# A minibinder against the helical face of an FMN reductase

A tyrosine on a helix near the end of the target chain formed the centerpiece of this binding site, with a phenylalanine one turn further along and several loops alongside. The target was an NADPH-dependent FMN reductase from Bacillaceae, and the binder was a helical protein of 64 residues. Nothing here was measured, and every structure and effect is a prediction.

Target sequence: MRVLGIIGTTTGTKTKLTMNYINNLLLKQFSKSNIEIIDLSELNISYSDGRNYIDYVGDTRYVAELIMSADIIIIGTSIFQASIPGVLKNVFDLLPSNAFYGKIVGTYITAGTSKHFLVIEQQLKPILSFMQAAIVPTYVFIENQDFFNNKIISSDVLTRLDKMVEEIAQIIKYQYAFDDDNKKRVVHKD

Starting binder sequence: HKVDPQDAQLLMVLYQRLMPGRPSFKKSMPEIEKIIADGKRKGLTVEETIKRIRKAIRRAIAAE

Below, residues numbered above 100 belong to the target and all others to the binder. In the starting model, L10, L11 and L14 of binder helix 1 met V46 and I50 of helix 3 around the target's Y174, while L18, I50, R54 and I57 surrounded F178. Each candidate was built from the best design available at that point, called the reference, and compared with it.

## Helices 1 and 3 around Y174 and F178

The first candidate, L14V with L18F, ranked worse than the starting design. The shorter valine left the target's Y174 and touched I171 and F178 instead, while F18 added Q175 to its contact with F178. On helix 3, R54 lost its salt bridge to D181 and R58 its hydrogen bond to N182, so the cost may have extended beyond the replaced residues.

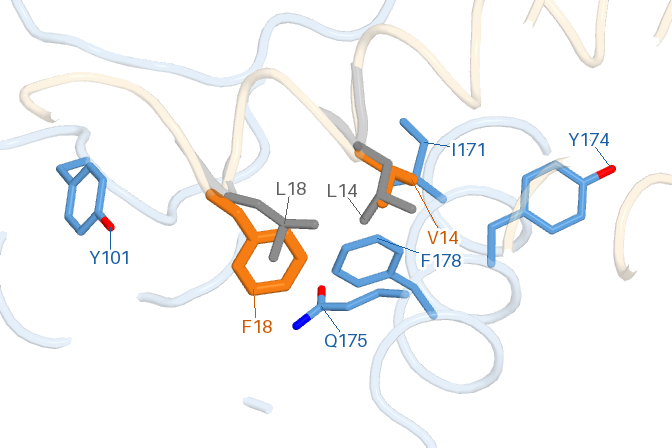
L14V and L18F near Y174, Q175 and F178, with old side chains in gray, new ones in orange and target residues in blue. Throughout, dashed lines are the polar contacts of just the one model drawn; the text follows the consensus of the predictions, so the two can differ.

With V13L and L18Y, predicted affinity decreased. Y18 made new hydrogen bonds to the target's Q175 and D179, and through its backbone to Y101, while L13 exchanged P137 for I135. Hydrogen bonds can gain little when they merely replace bonds to water, and these evidently did not compensate for whatever the pair cost.

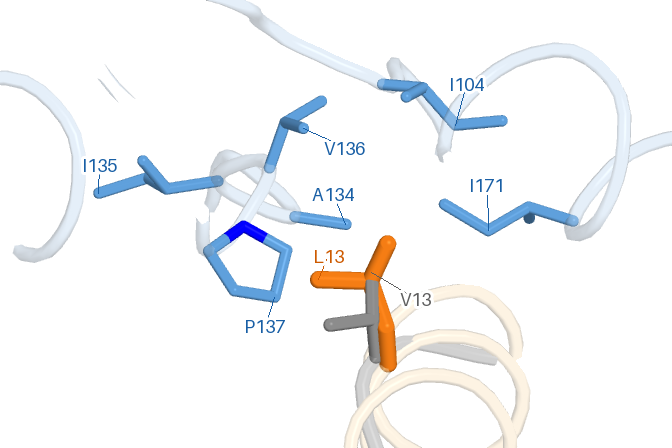
V13L beside target residues A134, I135, P137 and I171.

The pair L10K and R54E was computed to be strongly unfavorable, and the binder could no longer be placed reliably. L10 had nestled among the target's P137, E167, Q170, I171 and Y174, where a lysine charge might be hard to bury. Glutamate at 54 would face the acidic D181, arginine's former partner. Either change could have been responsible.

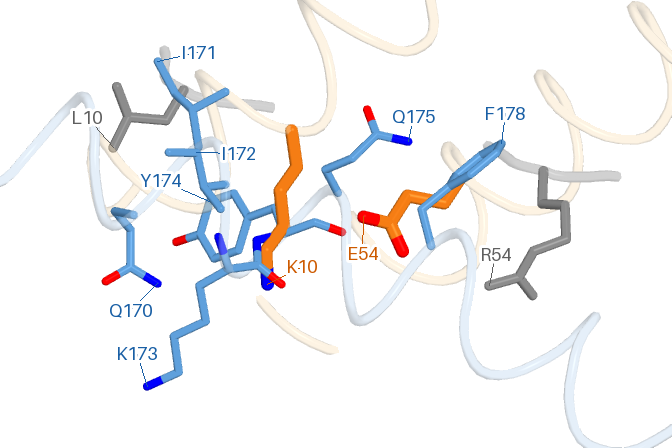
L10K and R54E, laid onto the earlier design's pose, with target residues Q170, I171, Y174 and F178.

L11V combined with R54P ranked far worse, again without a trustworthy model of the complex. L11 had rested against Y174, and R54 had donated hydrogen bonds to the target backbone at A177 and F178. Proline can supply neither those bonds nor a charge, and both new residues favor helices less than the originals.

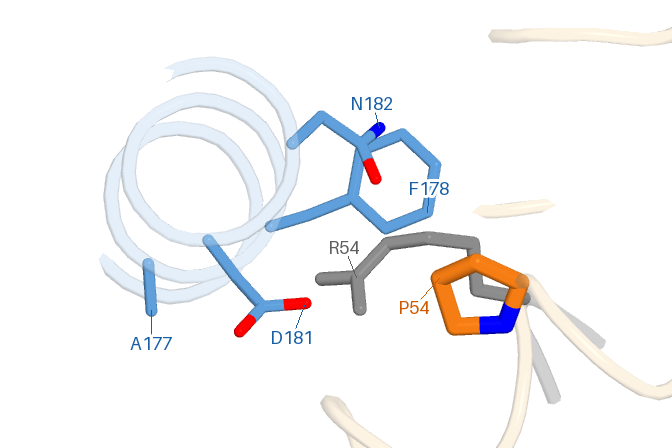
R54P next to target residues A177, F178, D181 and N182.

Predicted affinity was also much lower for L10H with L18M. The binding mode became uncertain, leaving no new contacts to interpret. Methionine is a mild substitute for the leucine that touched F178, so suspicion fell mainly on the polar histidine ring in L10's partly hydrophobic pocket.

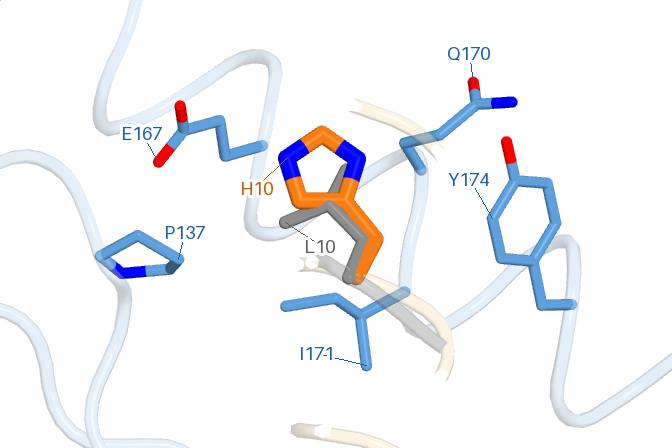
L10H among target residues P137, E167, Q170, I171 and Y174.

The candidate carrying Q6M and L11M was expected to reduce affinity. M6 still touched the target's E167 but could not form glutamine's hydrogen bond, and M11 kept the contact with Y174. The missing bond or the greater flexibility of methionine may have contributed.

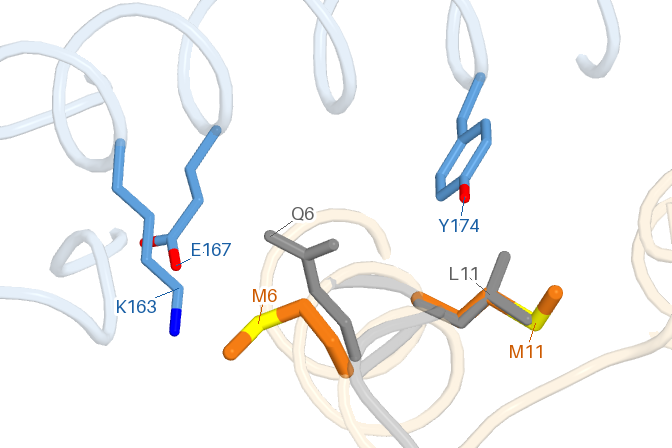
Q6M and L11M with target residues K163, E167 and Y174.

L14I together with R54M produced a large decrease in predicted affinity. M54 still lay against F178, but the bonds to the target backbone and the salt bridge to D181 were gone. I14 traded Q175 for I171 and F178, while L11 came away from Y174 and I57 from F178. The interface appeared to have shifted as well as lost a polar anchor. The starting design remained the reference.

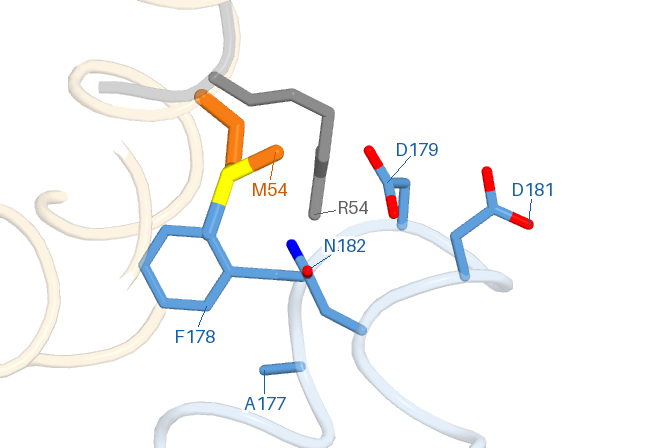
R54M beside target residues A177, F178 and D181.

## Position 17 and the target loops at G102 and Q132

Replacing two arginines, R17K and R54K, was computed to be strongly favorable, and this candidate became the reference. K17, near the end of helix 1, retained the hydrogen bond to the G102 backbone and the contact with I104. It also reached A134 and hydrogen-bonded to Q175. K54 preserved the F178 backbone bond and the D181 salt bridge, though not the bond to A177.

The new contacts pointed to position 17, where the slimmer lysine may have fitted better between the target's loop and helix, but neither replacement was tested alone. The binder's R58 lost its bond to N182, which was apparently dispensable.

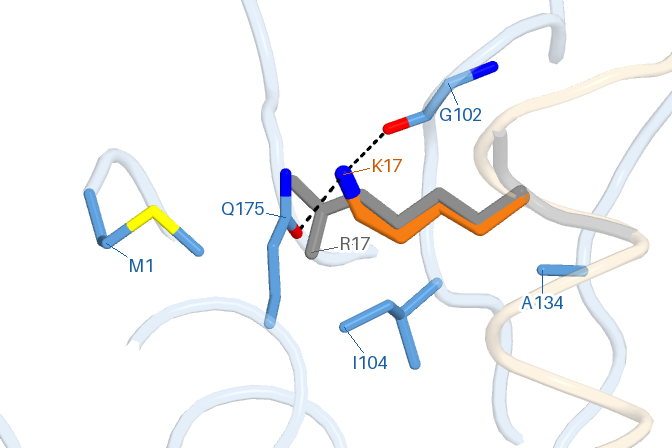
R17K among target residues G102, I104, A134 and Q175.

K17H with G21Q ranked far worse than this new reference. Histidine still bonded to Q175 but lost the G102 backbone bond and the I104 contact, perhaps because its ring lacked lysine's reach. In the binder loop, Q21 gained a contact with Y101 and a hydrogen bond to Q132, although removing a glycine may have strained the turn.

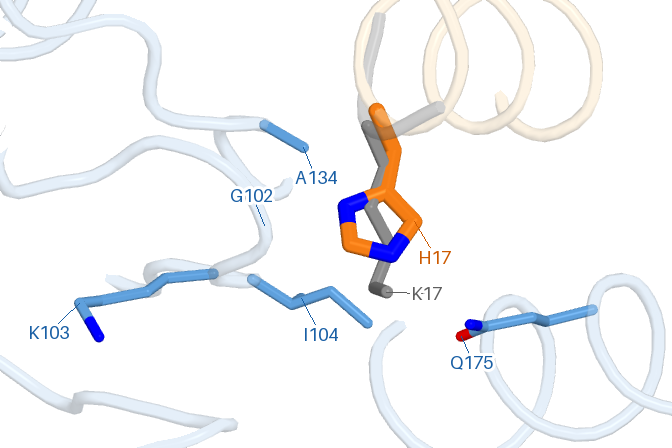
K17H with target residues G102, I104, A134 and Q175.

Predicted affinity increased with P5A and P20A, and both were carried forward. Position 5, early in helix 1, had no lasting contact with the target in either form, and A20 touched Y101 and Q132 just as proline had. The contacts therefore offered no explanation, though a more accommodating backbone was one possibility.

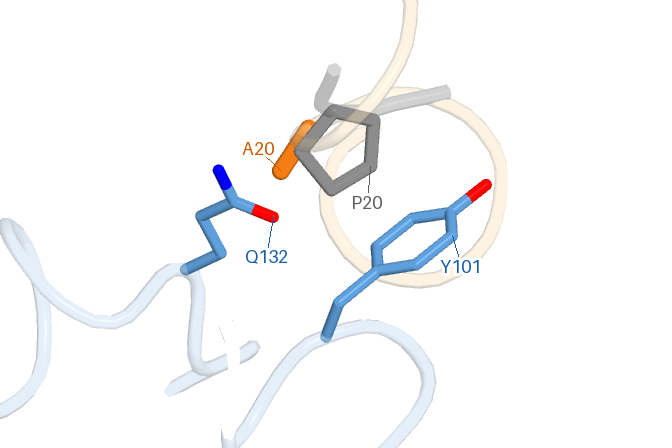
P20A beside target residues Y101 and Q132.

## The F178 flank and the length of helix 1

M29K and I57W together were expected to enhance affinity, and they too entered the reference. Position 29, on helix 2, stayed clear of the target. W57 on helix 3 had the same partner as isoleucine, F178, but its broad indole ring could plausibly cover more of that aromatic side chain. An indirect contribution from K29 could not be excluded.

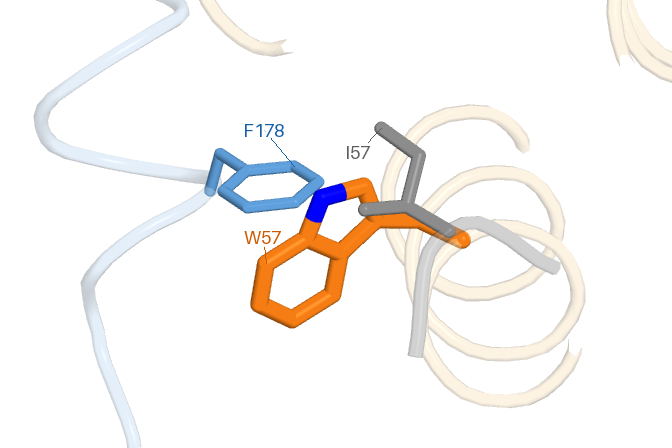
I57W against the target's F178.

For Q9I with L10T, predicted affinity was lower. I9 kept glutamine's contact with the target's P137. The smaller T10 hydrogen-bonded to Q170 but no longer reached P137 or E167, and at the far end of the helix the binder loop lost contacts with Y101 and Q132. New hydrogen bonds from Q6 and D7 did not make up the difference, consistent with a pocket that preferred leucine's nonpolar bulk.

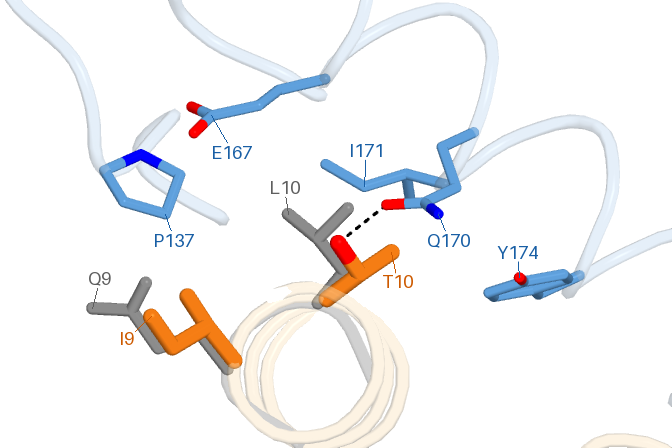
Q9I and L10T with target residues P137, E167, Q170, I171 and Y174.

The combination of Q9E and K17L ranked worse. E9 remained against P137, though it brought a negative charge to a site already containing the target's E167. L17 kept lysine's neighbors but could not hydrogen-bond to G102 or Q175, suggesting that filling the space was only part of this position's role.

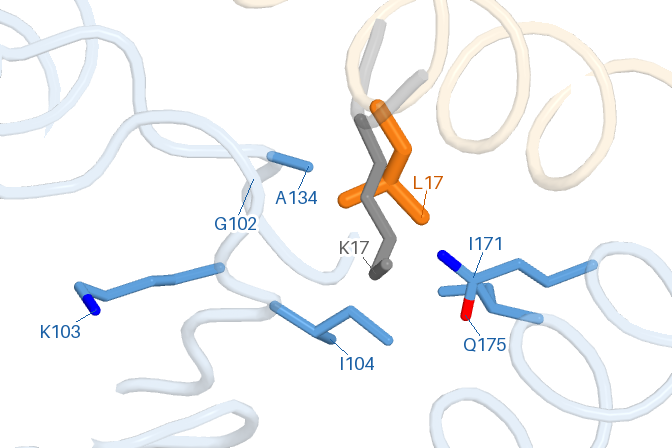
K17L among target residues G102, I104, A134 and Q175.

D7L paired with R58A was computed to be highly unfavorable. Leucine still touched the target's Y174 but gave up aspartate's hydrogen bond to it, and the binder loop rearranged its contacts with Y101 and Q132. R58 had only grazed D181, making the lost tyrosine bond the likelier cause, although removing a positive charge near that aspartate could also have mattered.

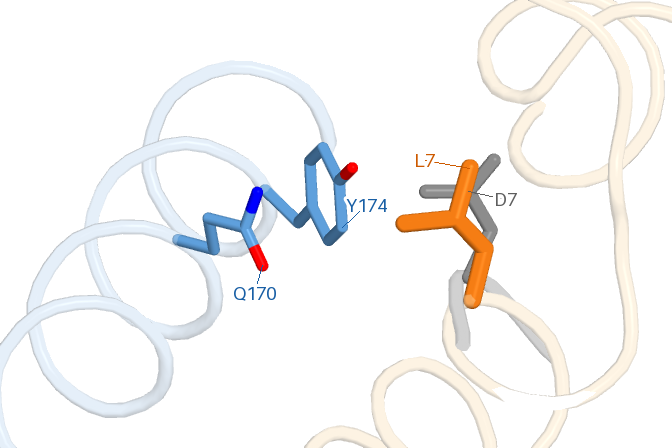
D7L near target residues Q170 and Y174.

With L14I and I53V, predicted affinity decreased sharply. I14 kept Y174 and Q175 and added I171 and F178, and V53 on helix 3 made a steadier contact with F178. However, both L11 and I50 separated from Y174. L11 had also done so in the earlier L14I candidate, suggesting that branching close to the backbone at position 14 disturbed the arrangement around the tyrosine.

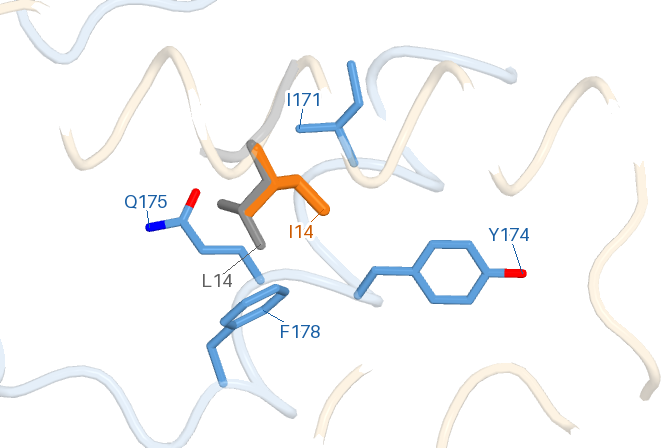
L14I among target residues I171, Y174, Q175 and F178.

## The interface as a whole

The best design carried P5A, R17K, P20A, M29K, R54K and I57W. It ranked far better than the starting design, and its interface was predicted with confidence.

Final binder sequence: HKVDAQDAQLLMVLYQKLMAGRPSFKKSKPEIEKIIADGKRKGLTVEETIKRIKKAWRRAIAAE

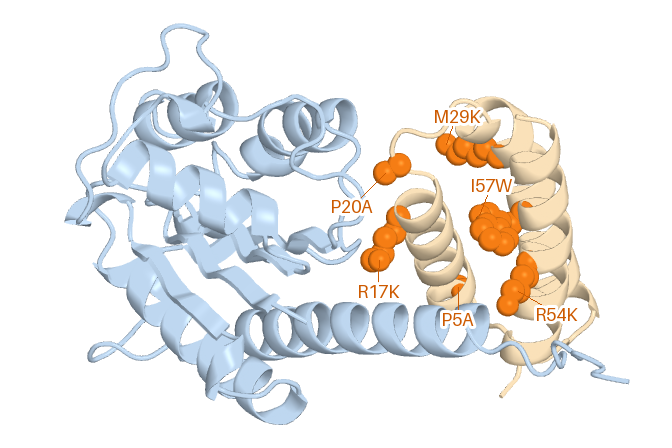
The final complex, with the target in pale blue, the binder in pale orange and side chains that differ from the start as orange spheres.

Because replacements came in pairs, preferences at single positions remained inferences. The predictions favored a hydrophobic core around the target's Y174, formed by L10, L11, L14, V46 and I50, with V13 against A134, P137 and I171, and D7 hydrogen-bonding to the tyrosine. At F178 they favored nonpolar cover from L18 and I50, with room for tryptophan at 57.

Lysine suited both ends of this patch. At 17 it linked the G102 backbone to Q175, and at 54 it bonded to the F178 backbone near the acidic D181, although the salt bridge did not persist in the final model. A20 and G21 sufficed against Y101 and Q132.

The predictions argued against polar or charged residues at 10, valine or isoleucine at 14, aromatic rings at 18, and the removal of lysine's hydrogen bonds at 17, aspartate at 7 or the positive charge at 54. On this target, they favored preserving the fit around Y174 over simply adding contacts.